User: Which surface does this minibinder cover on its target, a BPSL0067 family protein from the Telluria group?

Target: MSYVYSDARKLELKDKIGDFECVTLIRHFTRAPNTAAWREGAKVLGNKNLAEGTAVATFVDGKWPGKAHGNHSAFYLGQVSDGIYLLDQWPNMETKQKISKRFIRSLGKDKKGNCIRPTENADAYSVIE

Starting binder: NPFADFDLPLTENDLANELAWFRSLEAYARTLGSEEGRELMERIRRAKRIYLEEFFRRRAAAA

The predicted pose of the binder on its target:
């Protein structure tokens, strides 16, 4: 089961919410459970029928890791062949003043097969289930 | 041009977010070994040029 907030685009340039963590945005506007229950669904990039407002995240071995470092979640707004648009928040006020969209590109994988800079890499995002 | 068929507006906030993305990845590329860092930096700089050309093309067209 995926989690969708169909009005996600309306959050653009709204004030950040709660503790300003990325997961707080997802859980506030959907009925998504605690991150320990999140499982990796379909890859985002290349999935052109994915509904706007679908909750997406980076995963490690199909799960959200128990420590809150190096992973990110967002609402999906759309994609082009080499990148995706995300709507998100995070705590740092210098780099993220408001809930806002950003475009991130496919960066590929390193020699070990891990996505380069996963939070900044379109290849790293999958649907939250 | 990855933006040609994508109808989201390019606002000043979008520019700020993209410049932050480019800065973050350029800093990361500088931490890598010489060959890997050079290849990533070249990809980032190409993406930046394409984005800025499109951003300012749209602004000029809207004037």
């Amino acid at each position: 089961m995926s989690y969708v907030y169909s009005d996600a685009r309306k959050l653009e340039l709204k004030d950040k919410i709660g503790d300003f963590e990325c997961v707080t945005l997802i859980r506030h506007f959907t009925r998504a459970p605690n991150t320990a229950a999140w499982r990796e669904g379909a890859k985002v990039l290349g999935n052109k029928n994915l509904a706007e407002g679908t909750a997406v995240a980076t995963f490690v071995d199909g799960k959200w890791p128990g420590k809150a470092h190096g992973n990110h979640s967002a609402f999906y707004l759309g994609q082009v062949s080499d990148g995706i648009y995300l709507l998100d928040q995070w705590p740092n006020m210098e780099t993220k003043q408001k809930i806002s969209k950003r475009f991130i590109r496919s960066l590929g994988k390193d020699k070990k097969g891990n996505c380069i800079r996963p939070t900044e890499n379109a290849d790293a995002y999958s649907v939250i289930e | 041009n990855p933006f040609a068929d994508f109808d989201l507006p390019l606002t000043e906030n979008d520019l700020a977010n993209e410049l932050a993305w480019f800065r973050s990845l350029e800093a990361y590329a500088r931490t890598l070994g010489s060959e890997e860092g050079r290849e990533l930096m070249e990809r980032i700089r190409r993406a930046k040029r394409i984005y800025l050309e499109e951003f300012f093309r749209r602004r000029a067209a809207a004037a």

Model: It covers a patch of strands and neighbouring loops. The binder's opening loop lies over target Val80 and Tyr85, its first helix follows the strand from Lys101 to Arg105 and reaches Arg117, and its second helix meets Leu107. All structures and effects here are computed predictions, not measurements, and real binding may differ.

User: In the binder's first helix, Asn17 and Glu18 hydrogen-bond to the backbone of target Lys101 and Phe103, respectively, and Glu18 pairs with Arg105. What do Asn17Ile and Glu18Arg do together?

Model: Predicted affinity falls sharply, and no reliable pose emerges. Isoleucine has no hydrogen-bonding side chain, and arginine may repel target Arg105, so either mutation could be responsible.

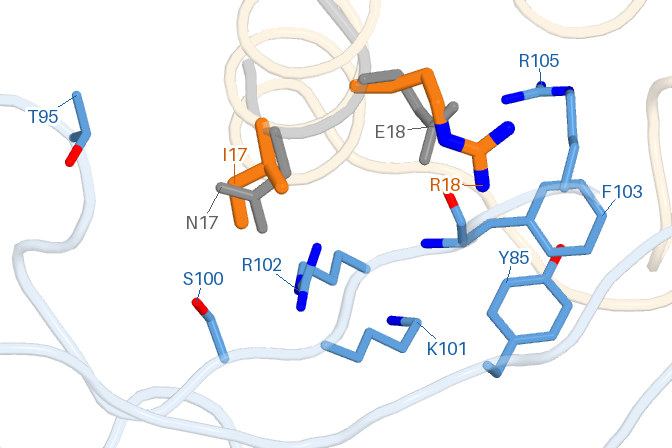
Asn17Ile and Glu18Arg, with old side chains in gray, new ones in orange, and target residues including Lys101, Phe103 and Arg105 in blue. Each close-up shows one of several predicted models, with close polar atoms joined by dashes; the discussion ignores those that don't recur across predictions.

User: Binder Leu10, in the loop, has no steady target contact. What about Leu10Phe?

Model: The predicted effect is positive, making this the best design so far. Phe10 only grazes target Tyr85, but binder Phe3 gains packing there, and binder Asn13 and Asn17 hydrogen-bond to target Ser100. Some packing is lost elsewhere, and the benefit is probably indirect.

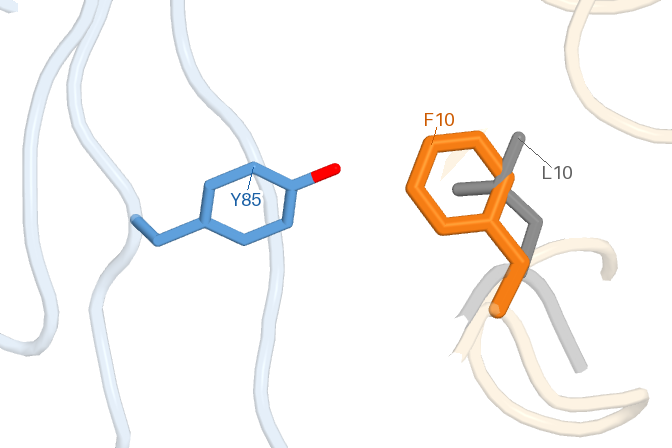
Leu10Phe with target Tyr85.

User: Binder Phe3 now rests on target Tyr85 and Phe103, and Ala47, in the second helix, on target Arg105. How do Phe3Asp and Ala47Gly fare?

Model: The modelled interaction gets much weaker, leaving the binder's placement uncertain. Aspartate puts charge on an aromatic patch and glycine may loosen the helix, but their effects cannot be separated.

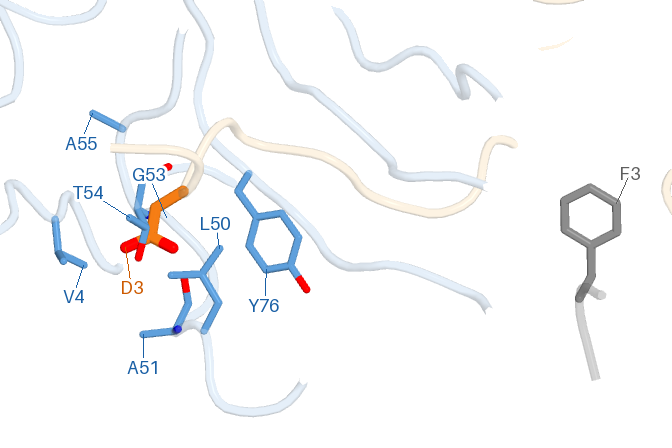
Phe3Asp, with target residues including Val4, Leu50 and Tyr76.

User: Asp14, in the binder's first helix, forms a salt bridge with target Lys101 near the like-charged Glu12. What does Asp14Glu do?

Model: It is predicted to weaken binding. Glu14 keeps the bridge and adds packing and a hydrogen bond with target Tyr85, so the contacts do not readily explain the loss.

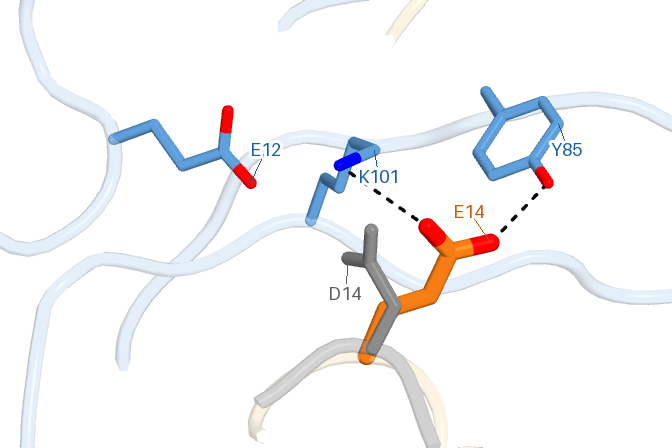
Asp14Glu with target Glu12, Tyr85 and Lys101.

User: Binder Asn17 hydrogen-bonds to target Ser100 and the Lys101 backbone. What happens with Asn17Trp?

Model: Predicted affinity falls. Tryptophan lies against target Trp90 and Arg102 and bonds to the Phe103 backbone, while binder Glu18 loses its own bond there and binder Trp21 leaves target Ile104. The large ring seems to displace its neighbours.

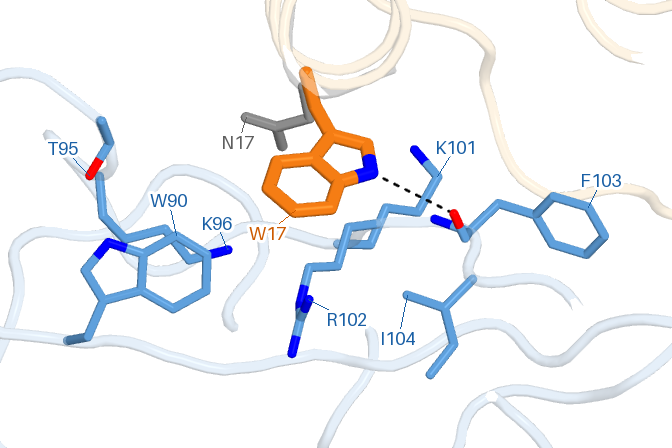
Asn17Trp with target residues including Trp90, Arg102 and Phe103.

User: Further along that helix, Tyr28 leans on target Ile116 and Arg117. And Tyr28Gln?

Model: The predicted effect is strongly negative, with no dependable binding position. Glutamine probably cannot replace the broad ring surface against this target loop.

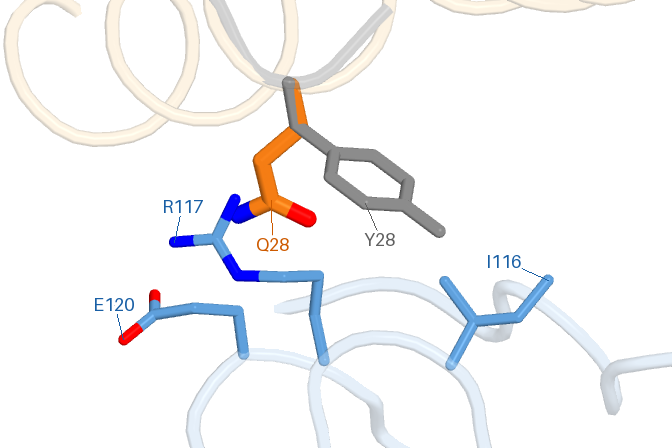
Tyr28Gln with target Ile116, Arg117 and Glu120.

User: What about Glu18Ala with Tyr28Phe, changing the binder's partners for target Arg105 and Ile116?

Model: The modelled interaction becomes far weaker, and the binder finds no clear pose. Alanine cannot make Glu18's salt bridge or hydrogen bond, while phenylalanine lacks only a hydroxyl, but this variant isolates neither.

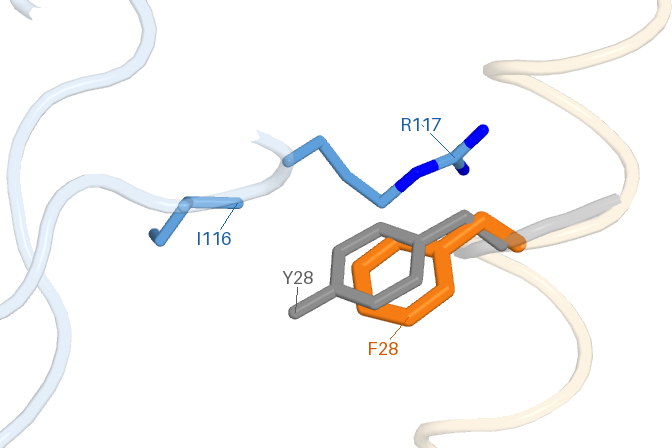
Tyr28Phe with target Ile116 and Arg117.

User: How does Asp14Leu fare, at the binder position paired with target Lys101?

Model: Predicted affinity is about unchanged, so aspartate stays. Leucine packs against target Tyr85, Lys101 and Arg102. That packing, and removing a charge near target Glu12, may offset the lost salt bridge.

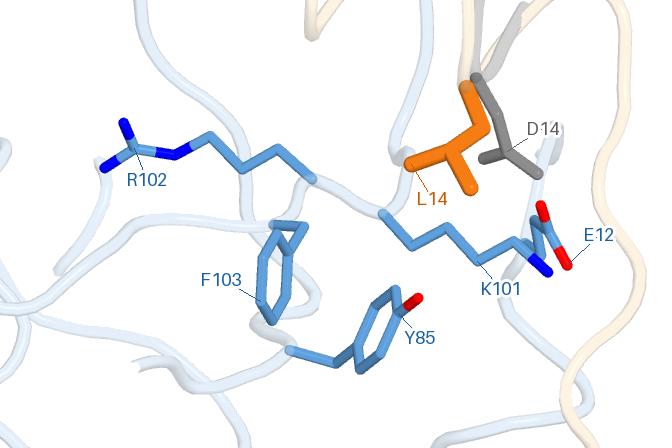
Asp14Leu with target residues including Glu12, Tyr85 and Lys101.

User: In the binder's loop, Phe6 touches target Tyr85. What does Phe6Leu do?

Model: The predicted effect is roughly neutral, and the mutation is not kept. Leucine reaches target Val80 and Tyr85, while the binder's hydrogen bonds to Ser100 disappear. A ring seems unnecessary here.

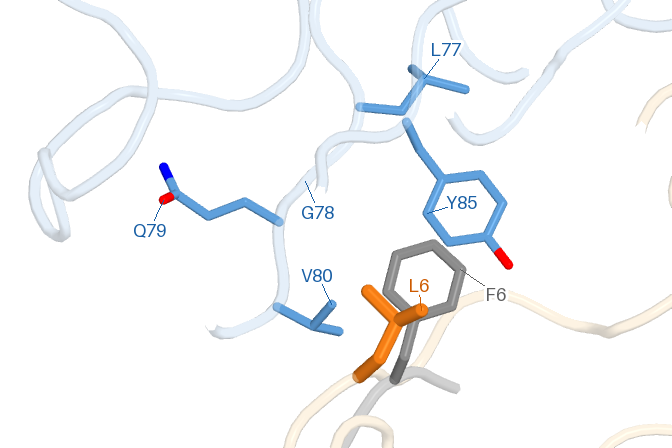
Phe6Leu with target residues including Val80 and Tyr85.

User: Binder Pro2 brushes target Val80 and Asp82. Trp21, in the first helix, covers target Ile104, Arg105 and Leu107 and hydrogen-bonds to Glu120. What about Pro2Leu with Trp21Val?

Model: The pair is predicted to weaken binding. Leu2 rests on target Val80, but Val21 makes no lasting contact. Losing the large indole is the likelier cause, though it is not tested alone.

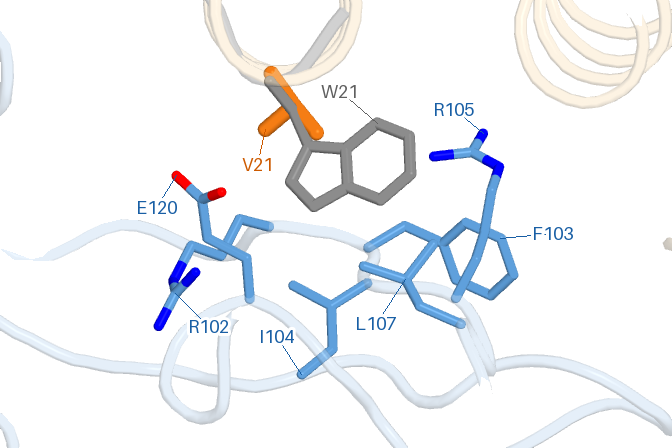
Trp21Val with target residues including Ile104, Arg105, Leu107 and Glu120.

User: Binder Leu8, in the loop, sits against target Arg9, Leu77 and Lys101. What if Leu8Gln accompanies Asn17Trp, which replaces a partner of target Ser100?

Model: Predicted affinity falls steeply, with no trustworthy pose. Asn17Trp alone costs less, suggesting that polar glutamine adds harm where leucine supplies nonpolar packing.

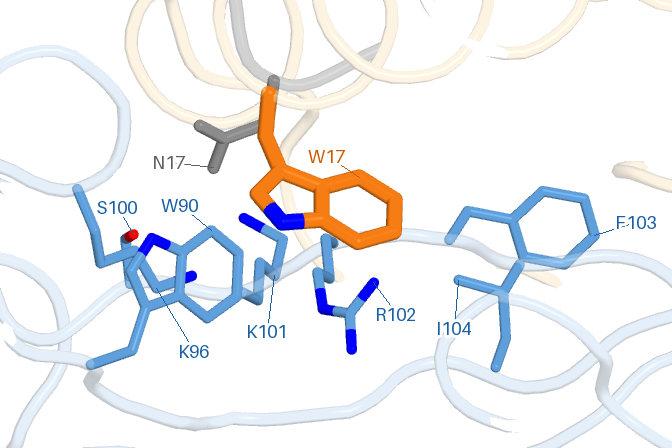
Asn17Trp with target residues including Trp90, Ser100 and Lys101.

User: And Phe6Thr with Leu8Phe, where binder Phe6 meets target Tyr85 and Leu8 meets that same Leu77 patch?

Model: The modelled interaction gets stronger, and both join Leu10Phe in the best design so far. Thr6 contacts target Val80, while Phe8 only skims Tyr85. Binder Pro2 and Pro9 gain packing on target Asp82 and Tyr85, respectively, so the loop may settle better overall. Neither mutation can take sole credit.

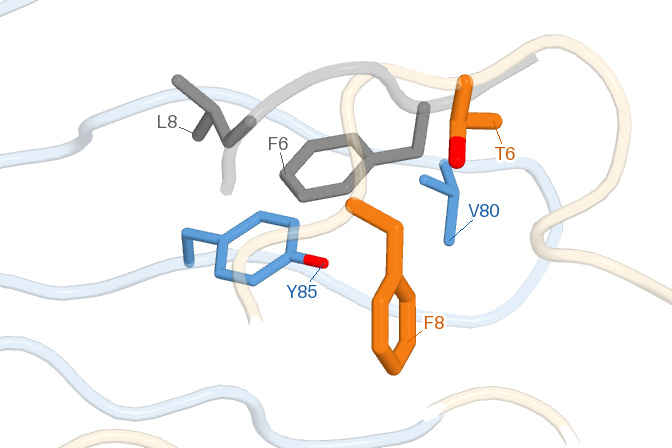
Phe6Thr and Leu8Phe with target Val80 and Tyr85.

User: Binder Asp14 still pairs with target Lys101 near Glu12. What does Asp14Glu do alongside this loop?

Model: The predicted effect is strongly negative, and the pose becomes uncertain. Since glutamate loses in both settings while leucine is tolerated in the earlier one, the longer acid may place its charge poorly.

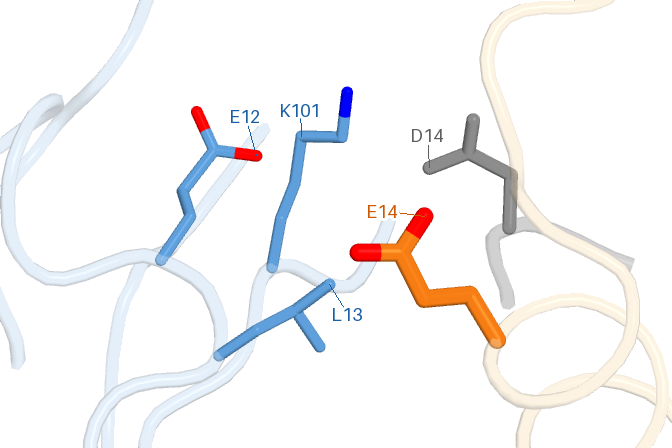
Asp14Glu with target Glu12, Leu13 and Lys101.

User: Tyr51, in the binder's second helix, lightly touches target Arg105. How about Tyr51Glu?

Model: It is predicted to weaken binding greatly, leaving no convincing pose. Such a light contact does not explain this; perhaps tyrosine supports the binder's own fold.

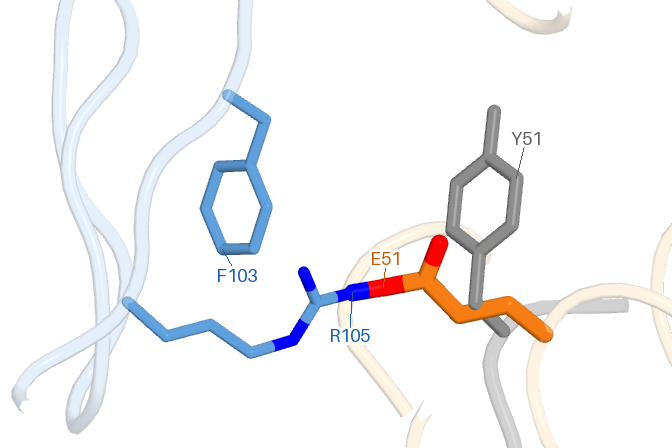
Tyr51Glu with target Phe103 and Arg105.

User: Leu25, in the binder's first helix, lies against target Leu107 and Glu120. What follows from Leu25Lys?

Model: The modelled interaction gets much weaker, with no settled placement. Although lysine could in principle pair with target Glu120, nonpolar packing against Leu107 probably matters more.

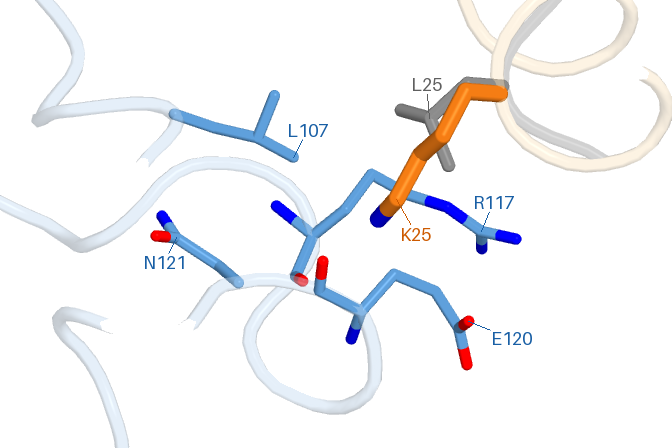
Leu25Lys with target residues including Leu107 and Glu120.

User: Binder Phe8 just grazes target Tyr85. What does Phe8Met do?

Model: Predicted affinity rises, and this variant becomes the best design so far. Methionine packs against target Arg9, Leu77, Tyr85 and Lys101, and the backbone of binder Pro9 regains a hydrogen bond to Lys101. A flexible nonpolar chain seems to fit this patch better than a rigid ring.

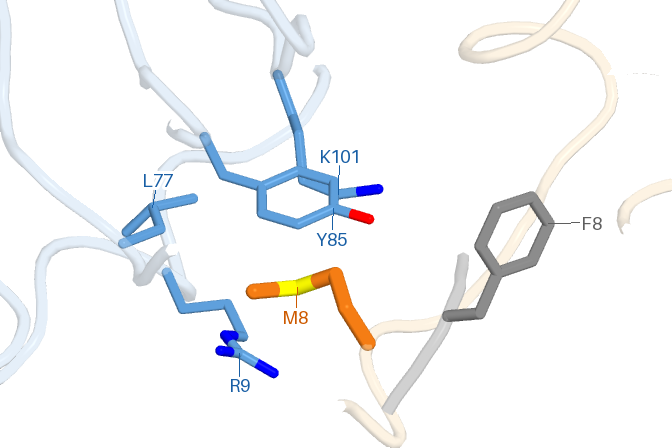
Phe8Met with target Arg9, Leu77, Tyr85 and Lys101.

User: Binder Glu18 bonds to the backbone of target Phe103 and pairs with Arg105. What about Glu18Trp?

Model: Predicted affinity falls a long way, and no reliable pose remains. The likely reason is that a bulky neutral ring cannot do the carboxylate's work at this strand.

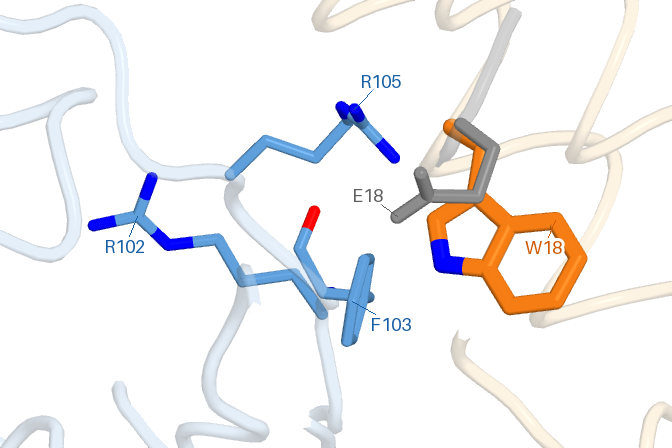
Glu18Trp with target Arg102, Phe103 and Arg105.

User: Which design is best overall?

Model: The one carrying Phe6Thr, Leu8Met and Leu10Phe relative to the start. Its predicted binding is far stronger, and its interface is modelled with confidence.

Its sequence is: NPFADTDMPFTENDLANELAWFRSLEAYARTLGSEEGRELMERIRRAKRIYLEEFFRRRAAAA

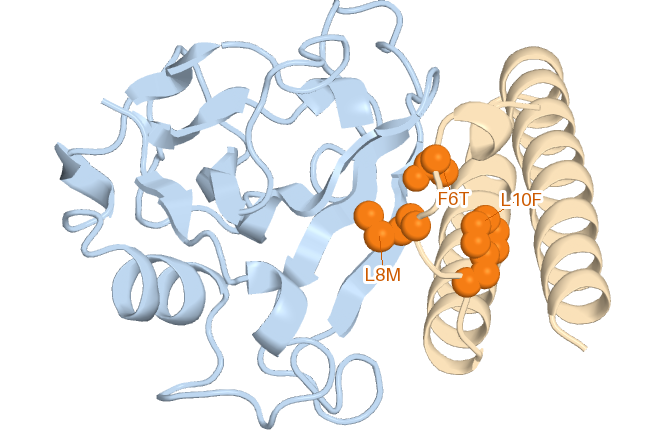
The whole final complex, with the target pale blue, the binder pale orange and the side chains that differ from the start as orange spheres.

User: What does this target want from a binder?

Model: The predictions favor a first helix that matches the target strand with polar side chains: Asn17 for the backbone of Lys101, and Glu18 for Arg105 and the backbone of Phe103. Beyond these, they favor large nonpolar surfaces, with binder Leu25 and probably Trp21 against target Leu107, and Tyr28 against target Ile116 and Arg117. Binder position 14 accepts aspartate or, in the setting tried, leucine.

The predicted gains all come from the binder's opening loop: flexible, nonpolar methionine at 8, phenylalanine at 10, and possibly threonine at 6. The predictions argue against tryptophan at 17 or 18, glutamate at 14 or 51, lysine at 25, and glutamine at 28 and probably at 8.